# Mutations in a minibinder designed against Priestia 6-phosphofructokinase

The target is 6-phosphofructokinase from Priestia, possibly one domain of it: MMKLGVLTSGGDAPGMNAAIRAVVKTAVYHNMEVMGIEGGYQGLIEGKLYRLTSTDVDYIADKGGTFLKTSRCPEFMKESGRIKALSILKDYGINHLGVIGGEGSCKGTQNLHQLGVIVIGIP

The starting binder has 78 residues: RSMRVRVTIPKGVDKDDVYAAKYDVVPLILDIFLKSEDDEDAWTKDVLEELKKKIKKALSEALGEDEDDIDVDIEVVP

Computed backbone of the complex, before any changes:
């Protein structure tokens, strides 16, 4: 069973919830389980992950902000934080990570590439 | 391996149009991204160029902007 983790990163941007909904619906179409990560990279490191079903996201598109929330995570900017994040993702059986928003620096996901990371930066 | 899709759009675009655009574009990206599990050739230059064209077209239609004013950058990280 393939699992996709999804988080939002960076400041508020229009359509974050629409993007989250699209990710969940598309992943489910591909027979994947989706794990929502609350609070961005900080929530990931703290282990704040929960399953998102197709129905969990049916009503979020017209809400403001981001359904998953965001938070700054200075620890993730360090290699030790990224390795910790990788360990947690593996413990949940997550083999793909979707990152929505922010600049999504390619160096910001170093150490995680073995999972298959997709960073989607649409302003 | 990893993929990064960055989009640049003109300033002053209506937020509601951006909402619709994100809903249309994300499936295009994810469909390609997820195919990497079964096919080493899924992320060829031709496939990624076609993805860029589809993203530009979808954004142009959703935002009412010229495709030439929309930039899409796709980076693959092994």
């Amino acid at each position: 069973m393939m699992k996709l983790g999804v988080l939002t990163s960076g400041g508020d941007a229009p359509g974050m919830n629409a993007a989250i909904r699209a990710v969940v619906k598309t992943a489910v179409y591909h027979n994947m389980e989706v794990m929502g990560i609350e609070g961005g990279y900080q929530g990931l490191i703290e282990g704040k992950l929960y399953r998102l079903t197709s129905t969990d996201v049916d009503y979020i598109a017209d809400k403001g902000g981001t359904f998953l929330k965001t938070s700054r995570c200075p620890e993730f900017m360090k290699e030790s934080g990224r390795i910790k994040a990788l360990s947690i993702l593996k413990d949940y059986g997550i083999n793909h990570l979707g990152v929505i928003g922010g600049e999504g620096s390619c160096k910001g996901t170093q150490n995680l590439h073995q999972l298959g990371v997709i960073v989607i930066g649409i302003p | 391996r990893s993929m990064r899709v960055r989009v640049t759009i003109p300033k002053g675009v209506d937020k509601d149009d951006v909402y619709a655009a994100k809903y249309d574009v994300v499936p295009l990206i994810l469909d390609i991204f997820l195919k990497s599990e079964d096919d080493e050739d899924a992320w060829t230059k031709d496939v990624l160029e076609e993805l860029k064209k589809k993203i530009k077209k979808a954004l142009s239609e959703a935002l009412g902007e010229d495709e030439d004013d929309i930039d899409v950058d796709i980076e693959v990280v092994p």

All structures and effects on binding described here come from computational prediction, not laboratory measurement.

The site has two parts. The binder's first strand pairs with the target strand from Val117 to Gly121 through backbone hydrogen bonds. The binder's first helix lies across a largely nonpolar target surface that runs from Pro14, along the helix from Ala18 to His30, to His96, Ile118, Ile120 and Ile122. Each mutant is made from the running best, initially the starting binder, and compared with it.

## K22P/F33A/E37F

With K22P/F33A/E37F installed, the binder is predicted to be inferior. Binder Lys22 hydrogen-bonds to the backbone of target Pro14 and Ile122, whereas proline only rests against Ala18 and Ala19 and may strain the helix. Binder Phe33 covers target His96 and Gly116 to Ile118, but alanine just grazes His96. Binder Phe37 trades glutamate's hydrogen bond to His96 for packing against His96 and Met2. Any of these changes could contribute.

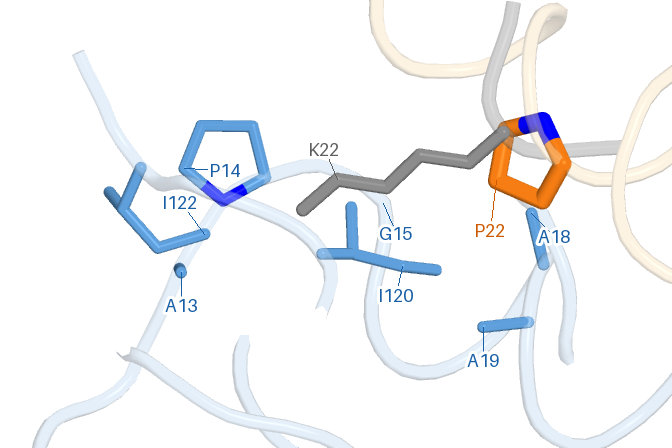
K22P near target Pro14, Ala18, Ala19 and Ile122, with the old side chain gray, the new one orange and the target blue. These views use one predicted model apiece and draw its polar contacts as dashes; the text counts only contacts that most of the models share.

## R1P/V26A/P27K

R1P/V26A/P27K is likely a wash. Proline at the binder's first position loses a backbone hydrogen bond to target His113. Binder Val26 contacts target Ala19, Ala22 and Val23, while alanine keeps only Ala19. Binder position 27 skims target Ala22 and Thr26 as either proline or lysine. The strand pairing rearranges, with binder Met3 bonding to Gly121 in place of Val117, which may offset the losses.

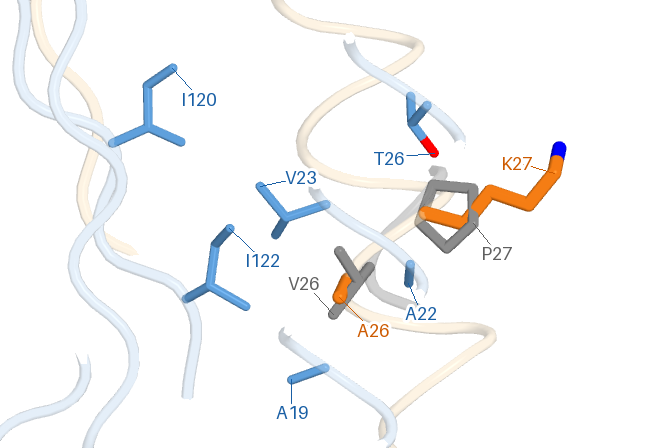
V26A and P27K beside target Ala19, Ala22, Val23 and Thr26.

## R6K/L30D/E75I

The predicted effect of R6K/L30D/E75I on binding is strongly unfavorable, and no reliable complex emerges. In the running best, binder Arg6 hardly meets target Glu103 and Gly121, Glu75 rests on Cys106, and Leu30 lies against Val23 and Thr26. Burying a charged aspartate on that last patch is a plausible cause, though it is not tested alone.

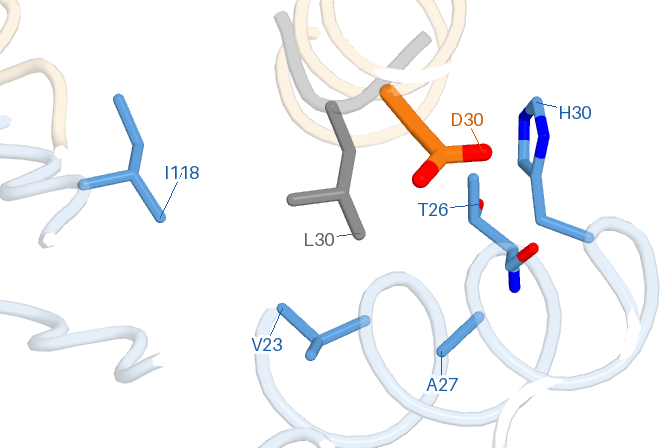
L30D laid onto the earlier design's pose, near target Val23, Thr26 and Ala27.

## P27K/F33L

P27K/F33L is predicted to bind far more loosely than the running best, and its placement on the target is uncertain. P27K was already part of a neutral mutant, so suspicion falls on F33L. Leucine may be a poor substitute for the flat ring against target His96 and Gly116 to Ile118. Size alone is not the explanation, since the mutant carrying the smaller Ala33 still docked.

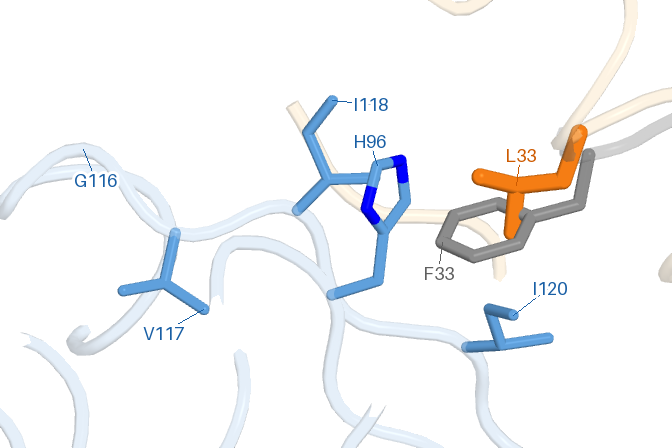
F33L beside target His96, Gly116, Val117 and Ile118.

## V13Q/V26A/V77T

In comparison to the running best, the binder carrying V13Q/V26A/V77T shows a predicted loss of affinity. Binder position 13 has no lasting target contact as either residue. Binder Ala26 only brushes target Ala22 and Val23, and Thr77 gives up valine's contacts with Cys106 and His113. Binder Ser2 also loses its hold on His113. V26A appeared earlier in a neutral mutant, so the loss may depend on the combination.

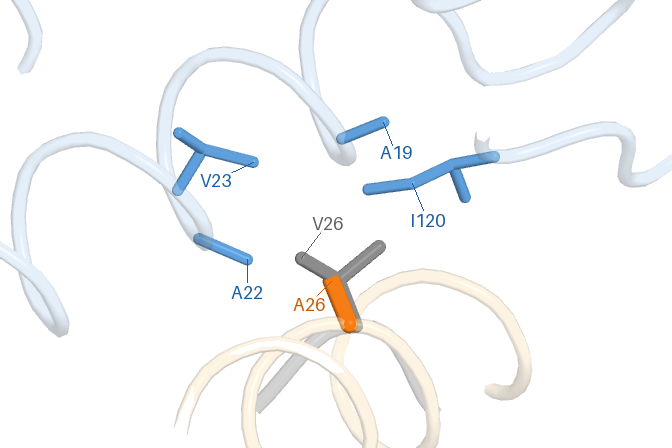
V26A facing target Ala19, Ala22, Val23 and Ile120.

## R4Q/V7M/V18W

If R4Q/V7M/V18W is introduced, binding is expected to be impaired. Binder Gln4 keeps target Cys106 and hydrogen-bonds to Thr109, but loses arginine's bond to the Gly104 backbone and its contact with Val119. Binder Met7 touches target Pro123, giving up valine's backbone bond to Gly121 and packing on Ile122. Binder Trp18 loses valine's contact with target Pro14. The whole binder shifts, perhaps because the larger side chains do not fit the original arrangement.

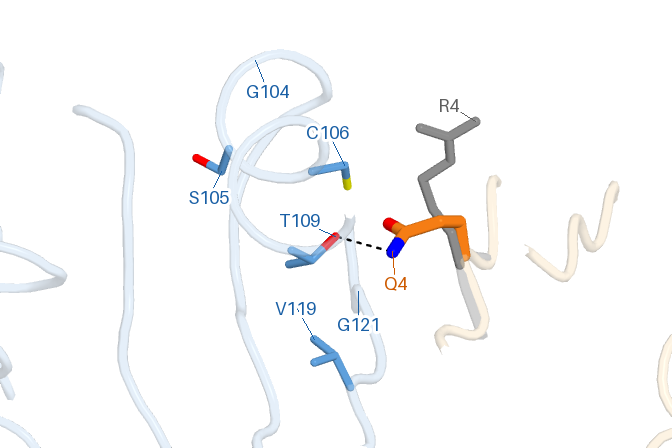
R4Q near target Gly104, Cys106, Thr109 and Val119.

## V5Y/V26M/L34K

With V5Y/V26M/L34K installed, the binder is predicted to be far inferior, with no dependable docking. In the running best, binder Val5 pairs with the backbone of target Val119 and Gly121, Val26 sits against Ala19, Ala22 and Val23, and Leu34 contacts His30, Met32 and His96. Added bulk at the first two positions or charge at the third could each disrupt the fit.

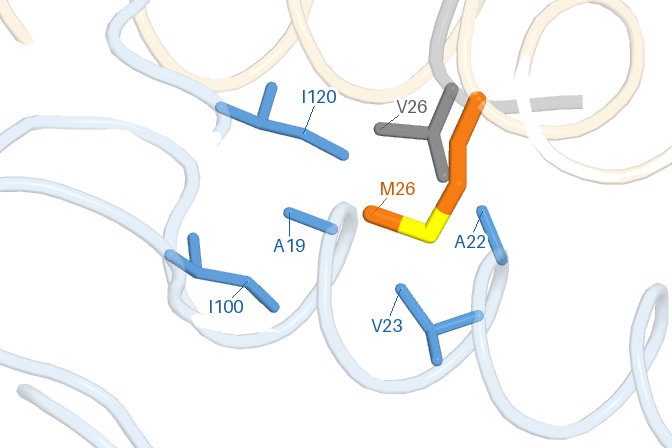
V26M laid onto the earlier design's pose, near target Ala19, Ala22, Val23 and Ile120.

## V25A/F33Y/V77T

V25A/F33Y/V77T is likely an improvement and becomes the running best. Binder Tyr33 keeps the ring's packing against target His96 and Gly116 to Ile118, and adds hydrogen bonds to His96 and the backbone of Gly116 and Val117. Binder Ala25 largely withdraws from target Ile122, while neighboring Val26 gains Ile120. Binder Thr77 keeps target His113 but loses Cys106. The tyrosine hydroxyl, which suits exposed backbone groups, is the most plausible source of the gain, but no mutant isolates it.

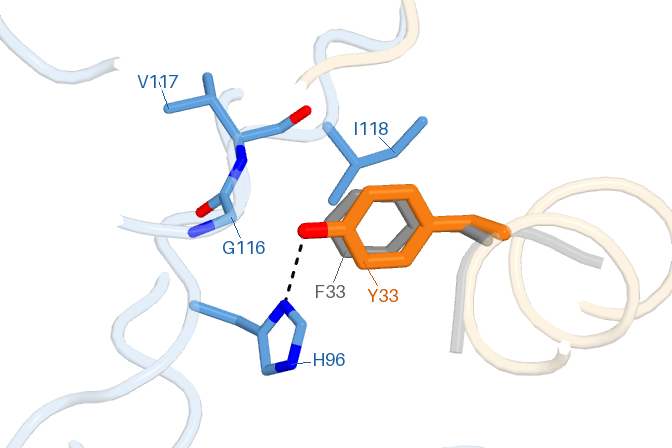
F33Y beside target His96, Gly116, Val117 and Ile118.

## V5R

V5R is computed to be strongly unfavorable for binding, leaving no credible pose. Binder Val5 meets target Val119 and Gly121 through backbone hydrogen bonds, which arginine could in principle also make, so the contacts alone do not explain the result. Valine favors strands, and a long, charged replacement may disturb the pairing or the binder's fold. A need for a compact residue would also fit the earlier V5Y mutant.

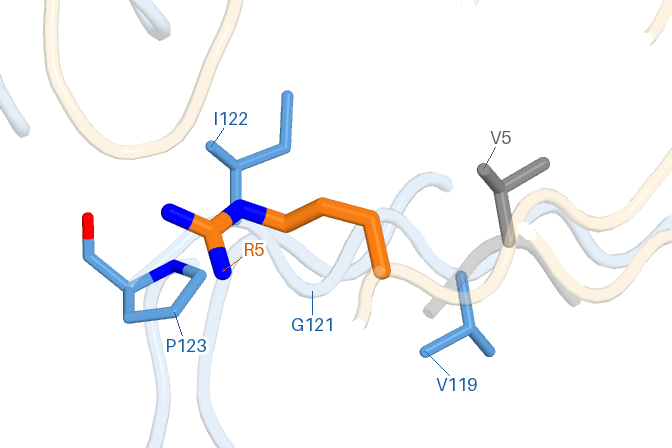
V5R laid onto the earlier design's pose, beside target Val119, Gly121, Ile122 and Pro123.

## Y19R/A25V/Y33Q

Y19R/A25V/Y33Q is expected to be much looser than the running best, and no convincing complex forms. Y19R removes a binder ring from target Pro14 and Gly15, and A25V restores the starting residue next to Ile122. Y33Q keeps hydrogen-bonding capacity but removes the aromatic surface against target His96 and Gly116 to Ile118. The result fits a preference for a ring at binder position 33 without proving it.

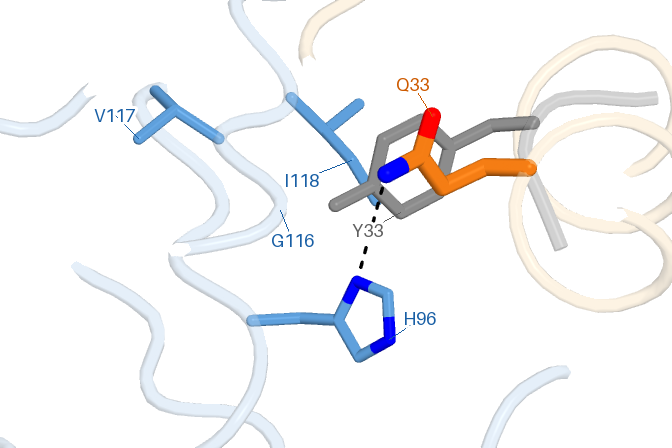
Y33Q near target His96, Gly116, Val117 and Ile118.

## V26S/P27M/I29F

Relative to the running best, the binder carrying V26S/P27M/I29F shows a large predicted loss of affinity and has no well-defined pose. Before mutation, binder Val26 contacts target Ala19, Ala22, Val23 and Ile120, Ile29 lies on Ile118 and Ile120, and Pro27 is peripheral. Serine may be too polar for this hydrophobic center, and phenylalanine too bulky.

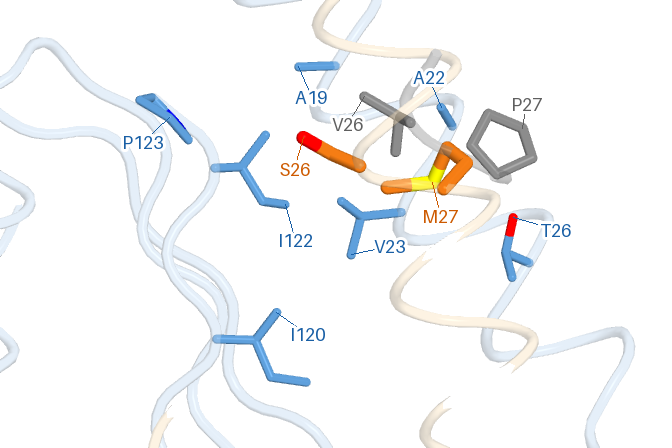
V26S and P27M near target Ala19, Ala22, Val23, Thr26 and Ile120.

## Y19L/D31E

If Y19L/D31E is introduced, essentially no change in binding is expected. Binder Leu19 keeps target Gly15 and exchanges Pro14 for Ala18. Binder Glu31 preserves aspartate's hydrogen bond to target His30. Position 19 apparently does not need a ring, and either acid can reach the histidine. Neither mutation is carried forward.

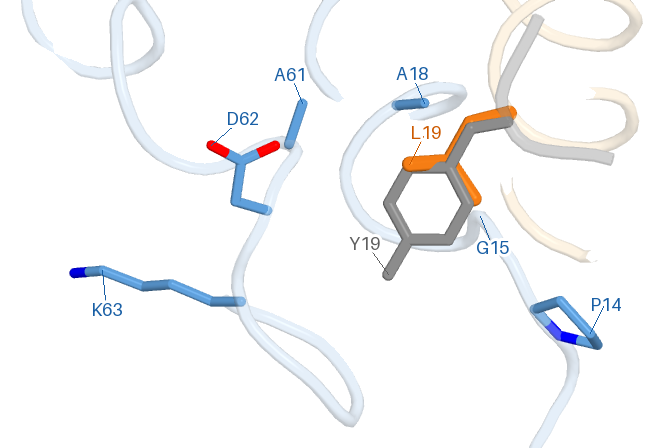
Y19L near target Pro14, Gly15 and Ala18.

## V18I/Y23A/L34Q

With V18I/Y23A/L34Q installed, the modelled binder is much poorer and cannot be placed reliably. V18I slightly enlarges the binder residue on target Pro14. Y23A removes a ring that lies against target Ala18, Arg21 and Ala61, and L34Q puts a polar amide where leucine meets His30 and Met32. The latter two are more drastic changes, but their effects cannot be separated.

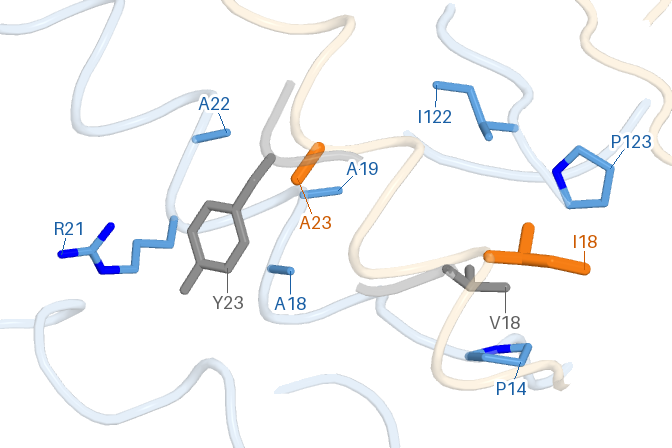
Y23A and V18I laid onto the earlier design's pose, near target Pro14, Ala18, Arg21 and Ala22.

## L34A

L34A is likely a major setback, again with no trustworthy docking. This single mutation shortens the binder side chain that reaches target His30 and Met32. Together with the mutants containing Lys34 and Gln34, it suggests that the position needs both size and hydrophobicity, whether for the interface or for the binder's own fold.

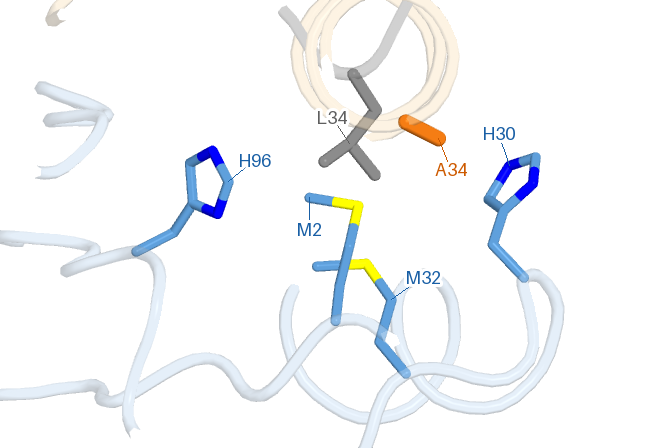
L34A near target Met2, His30, Met32 and His96.

## Y19D/P27R

Y19D/P27R is predicted to be favorable for binding and becomes the running best. Binder Asp19 touches target Ala18 instead of Pro14 and Gly15, and Arg27, like proline, only skims Ala22 and Thr26. Elsewhere, binder Val7 gains packing on target Pro123 and Lys22 bonds to its backbone, while Tyr33 loses its bond to Gly116.

The mutated residues' own contacts do not explain the gain. Replacing a proline may relax the helix, although Lys27 brought no evident benefit in earlier combinations, and neither mutation is tested alone.

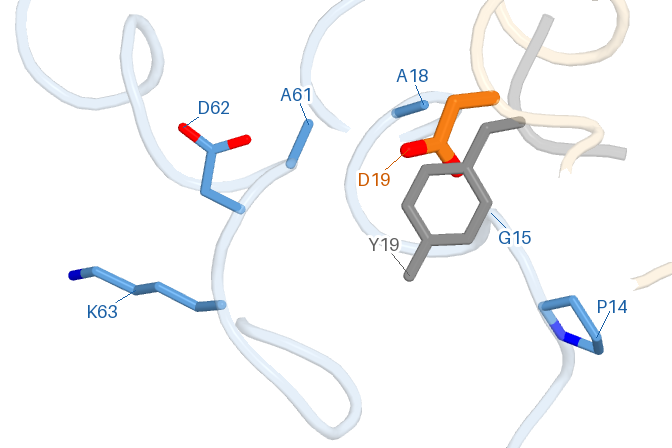
Y19D near target Pro14, Gly15, Ala18 and Lys63.

## P78N

P78N is predicted to bind more tightly than the running best and replaces it. Neither proline nor asparagine at the binder's C-terminus holds a steady target contact. Binder Ser2 gains a hydrogen bond to the backbone of target Val117, but any link to the mutation is indirect and unexplained.

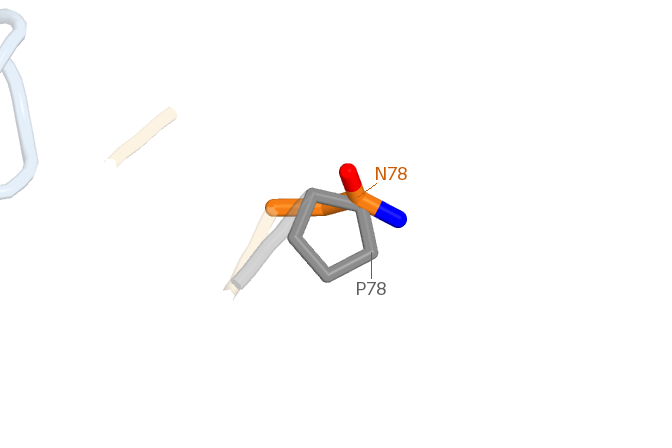
P78N, with no target residue close enough to be drawn.

## The final design

The best design overall carries Y19D/V25A/P27R/F33Y/V77T/P78N. It is predicted to bind far better than the starting binder, and its interface is modelled with confidence.

Its sequence is: RSMRVRVTIPKGVDKDDVDAAKYDAVRLILDIYLKSEDDEDAWTKDVLEELKKKIKKALSEALGEDEDDIDVDIEVTN

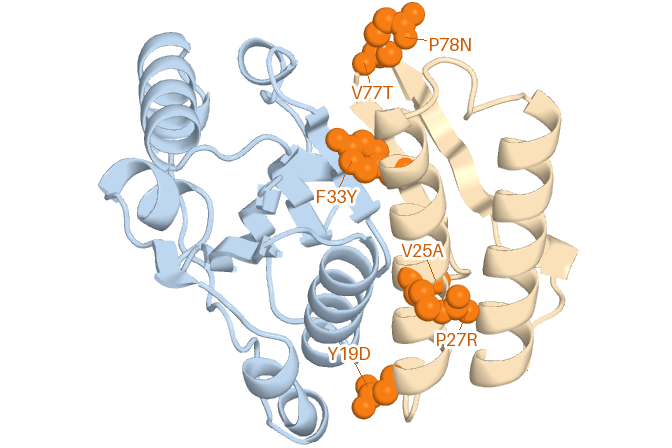
The final complex, with the target pale blue, the binder pale orange and the side chains that differ from the start as orange spheres.

## What the target wants from a binder

The predictions favor a binder strand whose backbone, at Met3, Val5 and Val7, pairs with target Val117, Val119 and Gly121, with a compact residue at position 5. Along the binder helix, they favor aliphatic side chains at Val26, Ile29 and Leu30 against target Ala19, Ala22, Val23, Thr26, Ile118 and Ile120. Binder Leu34 covers target His30 and Met32, and position 33 is best served by an aromatic ring, apparently tyrosine, against His96 and Gly116 to Ile118.

Around this core, the favored design keeps binder Lys22 bonded to the backbone of target Pro14, Ile122 and Pro123, Tyr23 against Arg21, and acids at 31 and 37 paired with His30 and His96. Binder positions 19 and 27 accept varied side chains, including charged ones.

The clearest changes to avoid, each predicted to be damaging alone, are arginine at binder position 5 and alanine at 34. Evidence from combined mutations also argues against removing the rings at 23 and 33, placing proline at 22, and adding polarity or bulk to the helix's hydrophobic face.